# Replacements in a 69-residue minibinder against methylated-DNA--protein-cysteine methyltransferase

The target is methylated-DNA--protein-cysteine methyltransferase from Bacillota.

Target sequence: MCLAVSSKGLCYILWPNEPFKILEDWVKKHFPKASLVHDETYTTNYAKQIEEYFKGVRQTFDIPLDLRGTPFQKAVWQALLQIPYGTTKAYSEIAKIINRPKAVRAAGGAIGANPIPIVVPCHRVIGKNGTLTGFGGGLKMKKELLEIEGITIIE

Starting minibinder sequence: MSIKEEIKKFLSTKDYKKLKGPIKVMFEYYLELLLKKGDKEKIKKLIKNMKEYLKKGENPFFFEDFFFN

Here is the predicted structure of the unmutated complex.
Amino acid sequence: MCLAVSSKGLCYILWPNEPFKILEDWVKKHFPKASLVHDETYTTNYAKQIEEYFKGVRQTFDIPLDLRGTPFQKAVWQALLQIPYGTTKAYSEIAKIINRPKAVRAAGGAIGANPIPIVVPCHRVIGKNGTLTGFGGGLKMKKELLEIEGITIIE
Amino acid sequence: MSIKEEIKKFLSTKDYKKLKGPIKVMFEYYLELLLKKGDKEKIKKLIKNMKEYLKKGENPFFFEDFFFN
Repeated sequence: MCLAVSSKGLCYILWPNEPFKILEDWVKKHFPKASLVHDETYTTNYAKQIEEYFKGVRQTFDIPLDLRGTPFQKAVWQALLQIPYGTTKAYSEIAKIINRPKAVRAAGGAIGANPIPIVVPCHRVIGKNGTLTGFGGGLKMKKELLEIEGITIIE
Repeated sequence: MSIKEEIKKFLSTKDYKKLKGPIKVMFEYYLELLLKKGDKEKIKKLIKNMKEYLKKGENPFFFEDFFFN
């Protein structure tokens, strides 16, 4: 798992099942003059918080975020940040929260484009029937994240 | 012992069989990746780190960190 950090905070989390080129392309798009440097000193605390969350002993994060995206995407991601630990919302509920109730499909697209999974809790959005839908870390990981939060998905 | 035998031995342990949640999924992703690369030394290190995690509950080293400016 790769954590990518700017001077402003955490920008991107890359899943181990995703090729590194995805992160490189994302950085080139949003930081065209930057280069990636392997440096654990900026992210050691963030990695520790994510590990504590995976162990079920952390429910909230104290991590500064540098969200890069369109105004619509950022509105969706800010709405995700308001979903409490151990709860879920439907895609239509996210669209309502951002005052775009007819934009459910577009909200789903923005949720799938979330650059900072785990910390921005896109895994807490599920299908209307309680079904799991697309997730960058794979549906097995989405199920495990929900289960550590006390949410059992039968599939 | 071959790396395949070392993997099989580790996966058969009681401590590994009790492992659940995101850490297990992370381990499976990395093991599959390293097996495809044939990187025996990194597989040994991954197994060693998982044994320490299962024993102590500390850092399985699943994170790589990048800074840019």

No binding has been measured for anything described here; every structure and every effect is a computed prediction.

## F66A and N69Q

This variant of the starting design carries two replacements in the binder's C-terminal strand, F66A and N69Q. Together they are predicted to be severely damaging, so the starting design stays the best design so far. Phe66 packs against the target's Cys2, Phe20, Leu36 and His38, and its backbone pairs with Leu3 and Val5. Asn69 lies only at the edge of Lys33, Ala34 and Ser35. The variant has no reliably placed complex. Alanine probably leaves too little side chain to fill the space of the ring, though the pair does not show how much N69Q contributes.

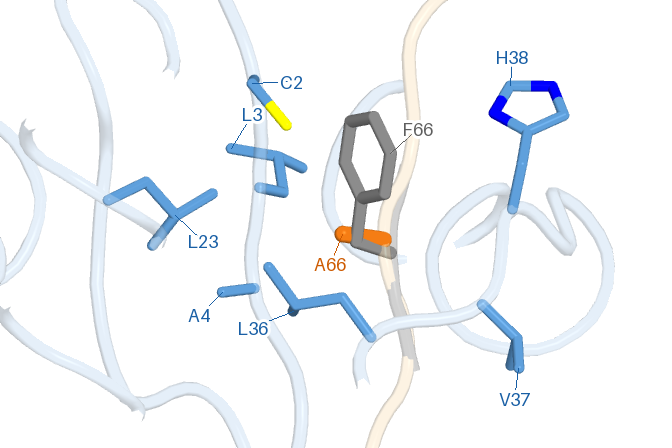
Close-up of F66A, old side chain gray, new one orange and target residues blue, including Cys2, Leu3, Leu36 and His38. Throughout, dashed lines are the polar contacts of just the one model drawn; a bond that most other predictions lack is treated as absent in the text.

## F63M and F67W

Two strand positions change here, F63M and F67W, and computed binding goes down sharply. The starting design is kept. In it, Phe63 packs on Met1, Leu3, Ala47 and Ile50 of the target, while Phe67 packs on Ser6 and Tyr42 and pairs through its backbone with Val37. Neither new side chain has a dependable position in the model. Methionine lacks an aromatic ring and tryptophan is larger than phenylalanine; either difference could matter, and this variant cannot separate them.

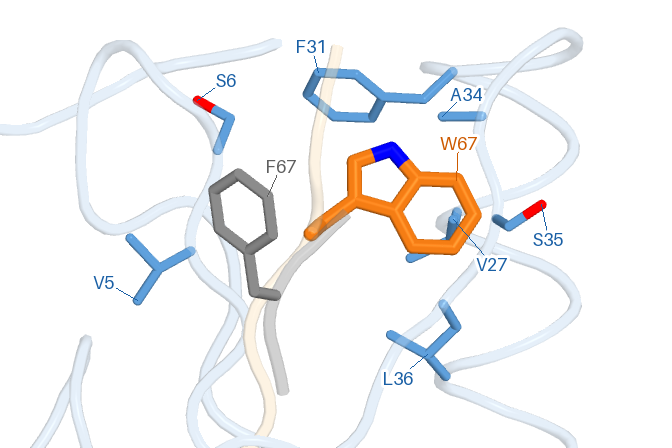
Close-up of F67W, with target residues including Val5, Ser6, Ala34 and Leu36.

## G21K

G21K puts a long, positively charged side chain in the loop before the binder's third helix, and the variant is expected to be a much weaker binder. It is not carried forward. Gly21 has no side chain to offer; its contact is a backbone hydrogen bond to the target's Glu144. Lysine's charge is opposite to that of Glu144, yet the model no longer settles on a clear binding arrangement. A likely reason is that this spot has little room for a side chain.

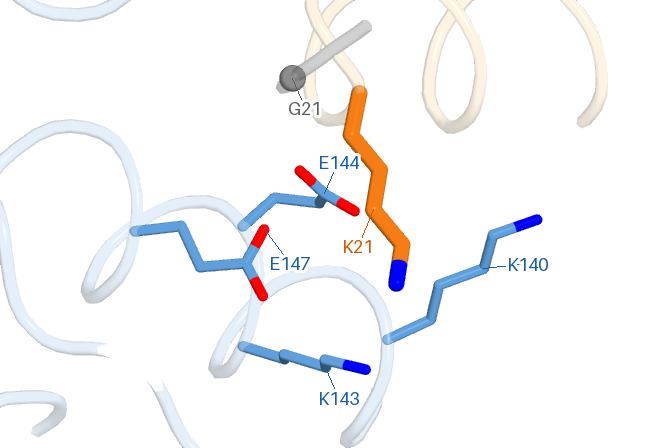
Close-up of G21K, the variant laid onto the earlier design's pose, with Lys140, Lys143, Glu144 and Glu147 of the target.

## P60N

In the loop leading to the C-terminal strand, P60N is predicted to bind better than the starting design and becomes the best design so far. The local contacts do not explain this. Pro60 only grazes the target's Glu51, and Asn60 makes no lasting contact in its place. The gains appear further along the binder: Asp65 now hydrogen-bonds to Thr44, and Phe67 packs on Asp39 and Thr44. Whether those shifts cause the improvement remains open.

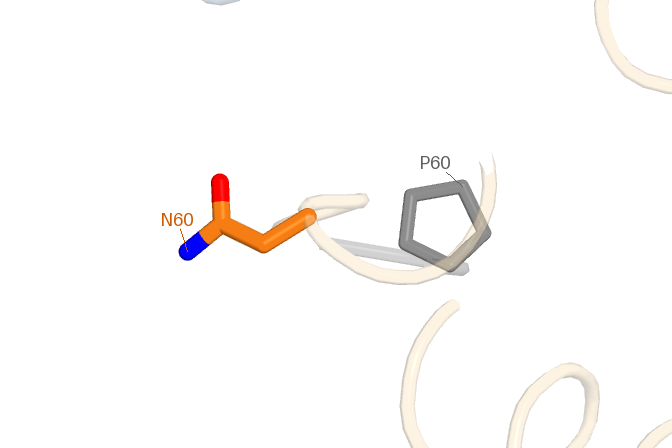
Close-up of P60N, the old binder laid onto the new pose, with no target residue close enough to be drawn.

## F62W

Built on the P60N design, F62W is predicted to bind far worse, and the replacement is dropped. Phe62 sits in the loop just before the strand, where its backbone pairs with the backbone of the target's Met1. That contact does not depend directly on the side chain, so the listed contacts give no clear reason for the loss. Tryptophan's greater bulk may disturb the loop, since the modelled complex loses its definition.

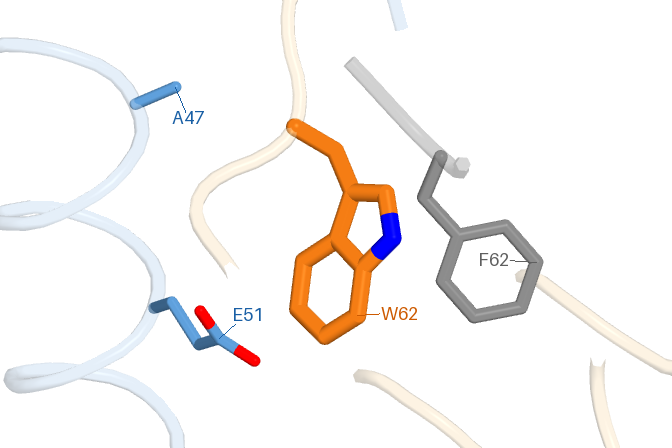
Close-up of F62W, the variant laid onto the earlier design's pose, with Ala47 and Glu51 of the target.

## L33N and F67Y

The next variant combines L33N, near the end of the third helix, with F67Y in the strand. Predicted binding is improved, and both replacements are carried forward. Leu33 has only a marginal contact with the target's Pro16, and Asn33 has no steady one. At position 67, tyrosine keeps the packing on Val5, Asp39 and Thr44 and the backbone pairing with Val37, and adds packing on Tyr42. Tyrosine preserves the aromatic ring while adding a polar hydroxyl, which plausibly suits this mixed surface. Credit cannot be divided between the two replacements.

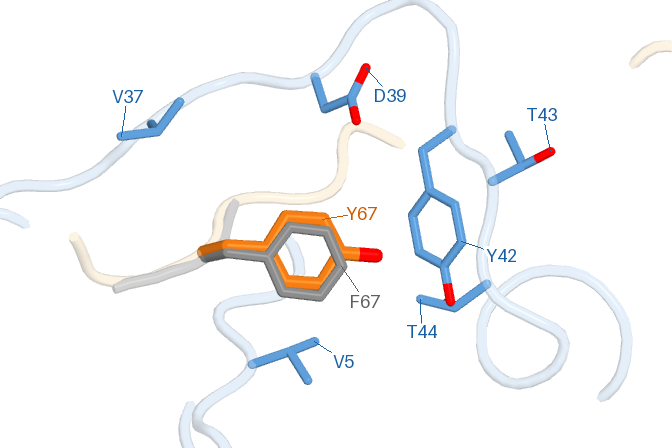
Close-up of F67Y, with target residues Val5, Val37, Asp39, Tyr42, Thr43 and Thr44.

## N60K and F63L

With N60K and F63L together, the variant is expected to be a far weaker binder, and the best design so far is unchanged. Asn60, which by now hydrogen-bonds to the target's Glu51, gives way to a lysine without steady contact. Phe63 packs on Met1, Ala47, Ile50, Glu51 and Phe54; Leu63 keeps Met1 and Ala47 and gains Leu3, but loses the other three. Met26 and Tyr29 pick up some packing, while Asp65 loses its hydrogen bond to Thr44. Leucine's smaller, non-aromatic side chain probably covers less of the helical surface, but N60K may share the blame.

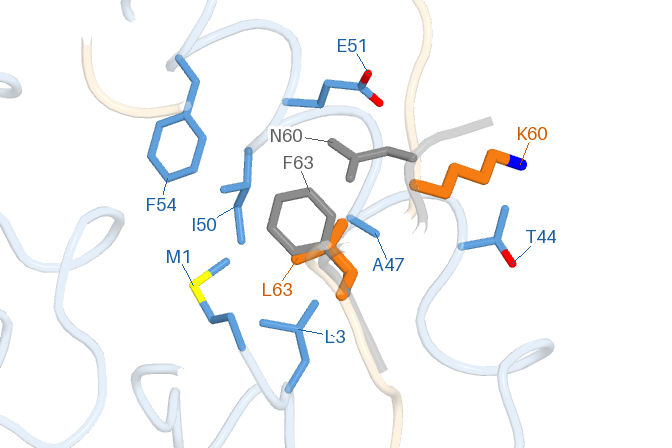
Close-up of F63L and N60K, with target residues including Met1, Ala47, Ile50, Glu51 and Phe54.

## F68K

F68K is predicted to be highly damaging and is not kept. Phe68, near the end of the strand, is surrounded by the target's Ala4, Ser6, Cys11, Val27, Phe31, Ala34 and Leu36, a largely greasy set of neighbours. Once lysine takes its place, the model cannot position the binder with confidence. The likely cause is simple: a positive charge is poorly suited to a hydrophobic pocket.

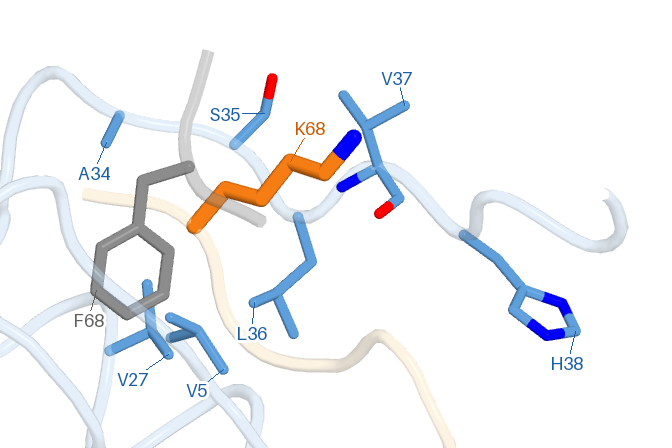
Close-up of F68K, the variant laid onto the earlier design's pose, with target residues including Val27, Ala34, Leu36 and His38.

## G21E

Position 21 now receives a negative charge through G21E, and computed binding falls steeply. The best design so far keeps its glycine. Gly21 comes only slightly into contact with the target's Glu144 at this stage, and the glutamate variant yields no trustworthy complex. Like charges would repel here, but lysine, with the opposite charge, also fails at this position. The feature the two share is a sizeable side chain where glycine has none, which is the more economical inference.

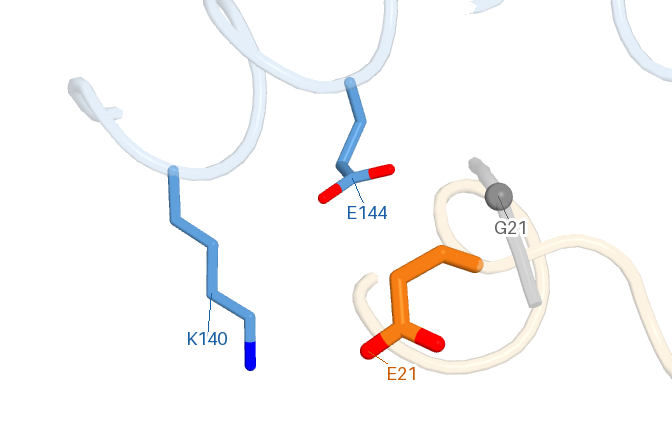
Close-up of G21E, with Lys140 and Glu144 of the target.

## P22Y

At the start of the third helix, P22Y is predicted to bind much worse and goes no further. Pro22 is compact and packs on five target residues: Phe54, Met141, Glu144, Leu145 and Ile148. With tyrosine, none of these contacts can be assigned reliably. The far larger side chain probably does not fit a space that proline already fills.

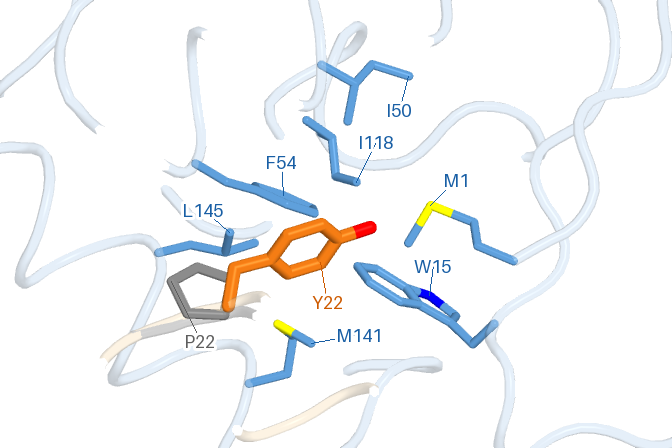
Close-up of P22Y, the variant laid onto the earlier design's pose, with target residues including Phe54, Met141 and Leu145.

## Y30Q

Replacing the helix residue Tyr30 by glutamine, Y30Q, leaves a variant predicted to be a far weaker binder, so tyrosine stays. Tyr30 does two jobs: its side chain hydrogen-bonds to the backbone of the target's Met1 and also packs on Pro16. Glutamine is polar and could in principle hydrogen-bond, but it has no aromatic ring to lay against the proline. That missing ring is a reasonable explanation for the loss of a well-defined complex.

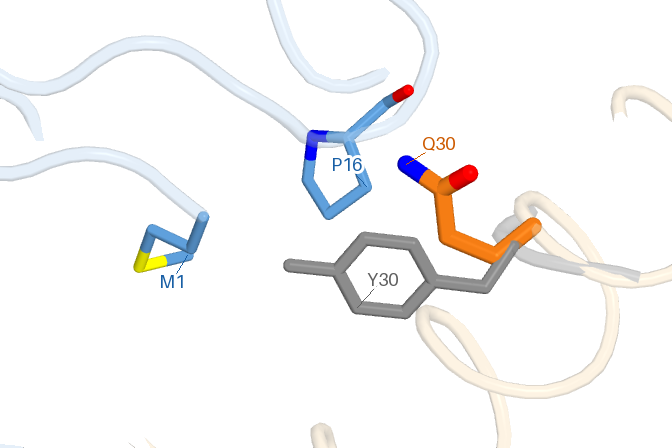
Close-up of Y30Q, the variant laid onto the earlier design's pose, with Met1 and Pro16 of the target.

## V25R

V25R is predicted to be strongly damaging, and the best design so far stands. Val25, on the third helix, packs on the target's Lys140 and Met141. Arginine brings a positive charge next to a lysine, so repulsion is a likely contributor, along with the loss of a small hydrophobic side chain beside Met141. The interface of the variant is not resolved with any confidence.

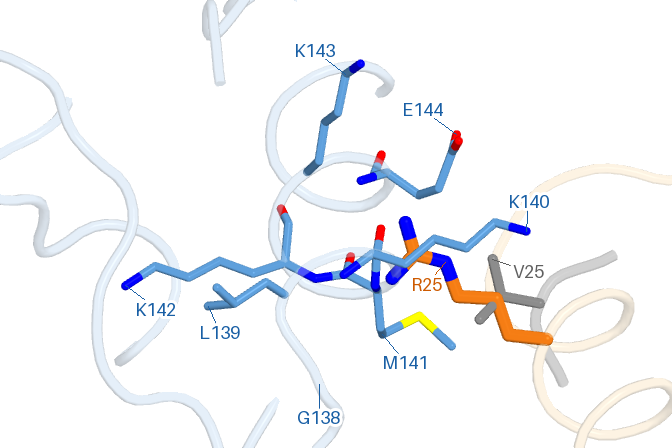
Close-up of V25R, the variant laid onto the earlier design's pose, with target residues including Gly138, Lys140, Met141 and Glu144.

## Y53W

One aromatic residue replaces another in Y53W, on the binder's fourth helix, yet predicted binding is greatly reduced and the replacement is discarded. Tyr53 packs on the target's Lys55, its only listed contact. Tryptophan could also cover a lysine, so the contacts alone do not account for so large a drop. Its larger size, or the loss of tyrosine's hydroxyl, may be involved.

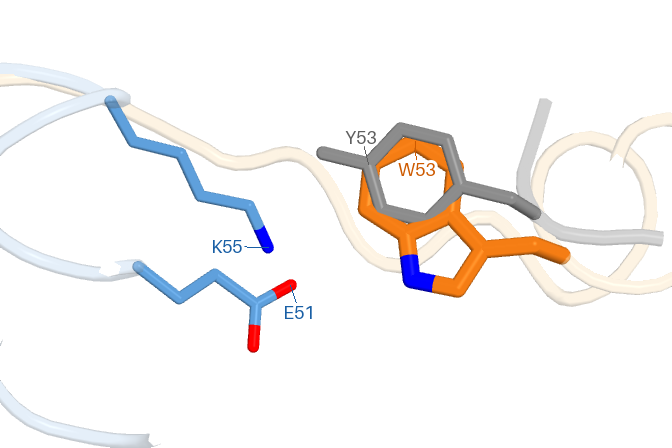
Close-up of Y53W, the variant laid onto the earlier design's pose, with Glu51 and Lys55 of the target.

## M26W and E64N

This variant joins M26W on the third helix to E64N in the strand, and it is predicted to bind far worse; neither replacement is retained. Met26 packs on the target's Met1, Pro16 and Phe54. Glu64 pairs through its backbone with Met1 and Leu3 and packs on His38. Both sets of contacts become uncertain. Tryptophan's bulk may be too much for the space methionine occupies, but the effect of E64N cannot be told apart from it.

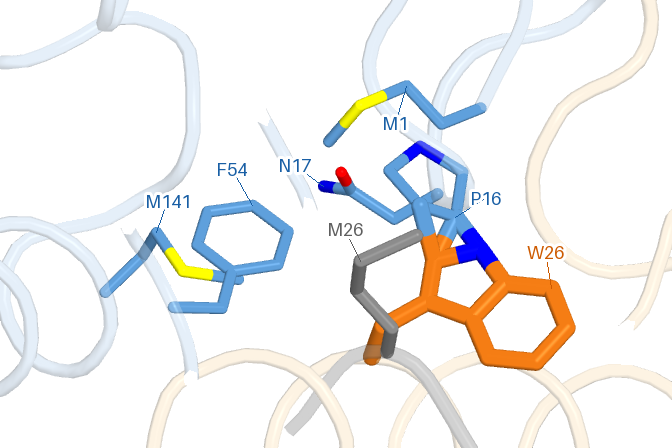
Close-up of M26W, with target residues Met1, Pro16, Asn17, Phe54 and Met141.

## F63A

F63A tests position 63 alone, and computed binding again goes down by a large margin. Phenylalanine is kept. Its packing on Met1, Ala47, Ile50, Glu51 and Phe54 shrinks to a faint touch on Met1 and Ala47. Phe62 gains packing on Phe54, but the salt bridge between the binder's Glu28 and the target's Lys140 disappears. Alanine is most likely too small to fill this site.

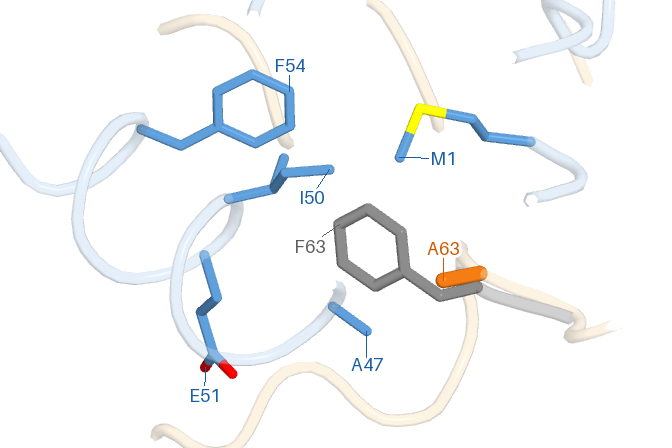
Close-up of F63A, with target residues Met1, Ala47, Ile50, Glu51 and Phe54.

## D65M

In the middle of the strand, D65M is predicted to be advantageous, and it is carried forward. Asp65 hydrogen-bonds to Thr44 through both its side chain and the threonine's backbone, and packs on the same residue. Met65 gives up those bonds, packs on Leu3, Asp39 and Tyr42 instead, and pairs backbone to backbone with Asp39. A longer, uncharged side chain probably gains more from this surface than aspartate, whose negative charge lies near that of Asp39.

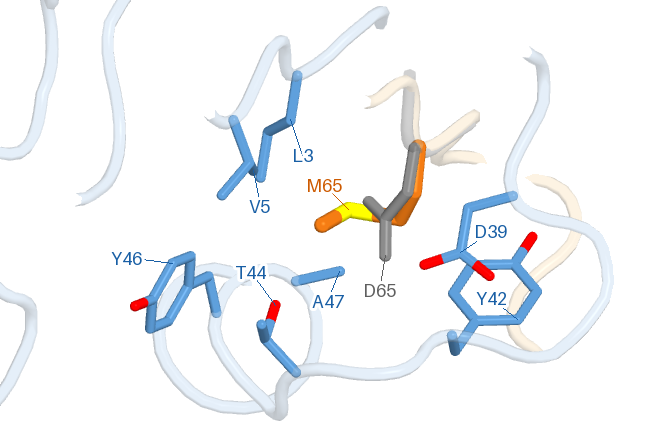
Close-up of D65M, with target residues including Leu3, Asp39, Tyr42 and Thr44.

## The best design overall

The D65M variant is the best design overall. It combines P60N, L33N, F67Y and D65M, and is predicted to bind far better than the starting design.

Final minibinder sequence: MSIKEEIKKFLSTKDYKKLKGPIKVMFEYYLENLLKKGDKEKIKKLIKNMKEYLKKGENNFFFEMFYFN

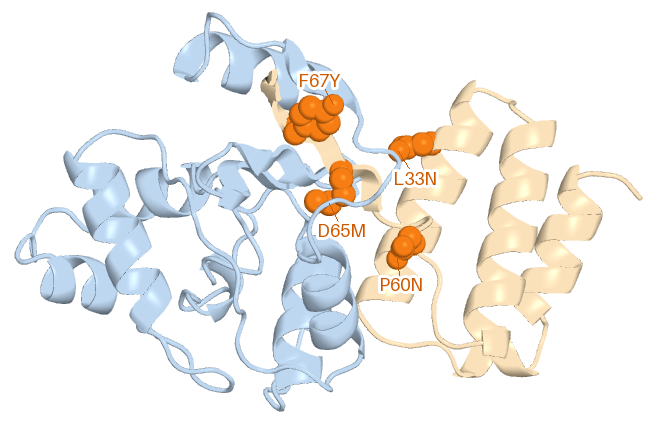
The whole final complex, target pale blue and binder pale orange, with the side chains that differ from the start as orange spheres.

## What this target wants from a binder

The predictions favor a binder that places a strand along the target's own strands and a helix beside them. In the strand, position 63 wants a full phenylalanine: alanine alone is much worse, and leucine and methionine also fail, though each alongside another replacement. Position 68 needs a hydrophobic ring, not a charge. Phe66 probably needs its ring too, although F66A was tried only with N69Q. Position 67 appears to suit tyrosine, and position 65 favors methionine over aspartate.

On the third helix, the predictions favor compact Pro22, small hydrophobic Val25 and aromatic Tyr30, while Met26 is best left alone until M26W is tested by itself. Gly21 should stay free of a side chain, whichever charge is on offer. Phe62 and Tyr53 do not tolerate tryptophan, for reasons the contacts leave unclear.

The edges are more forgiving. Asparagine is favored over proline at position 60, and is at least compatible with improvement at position 33. What to avoid, overall, is charge in greasy pockets, positive charge beside Lys140, and extra bulk where the fit is already close.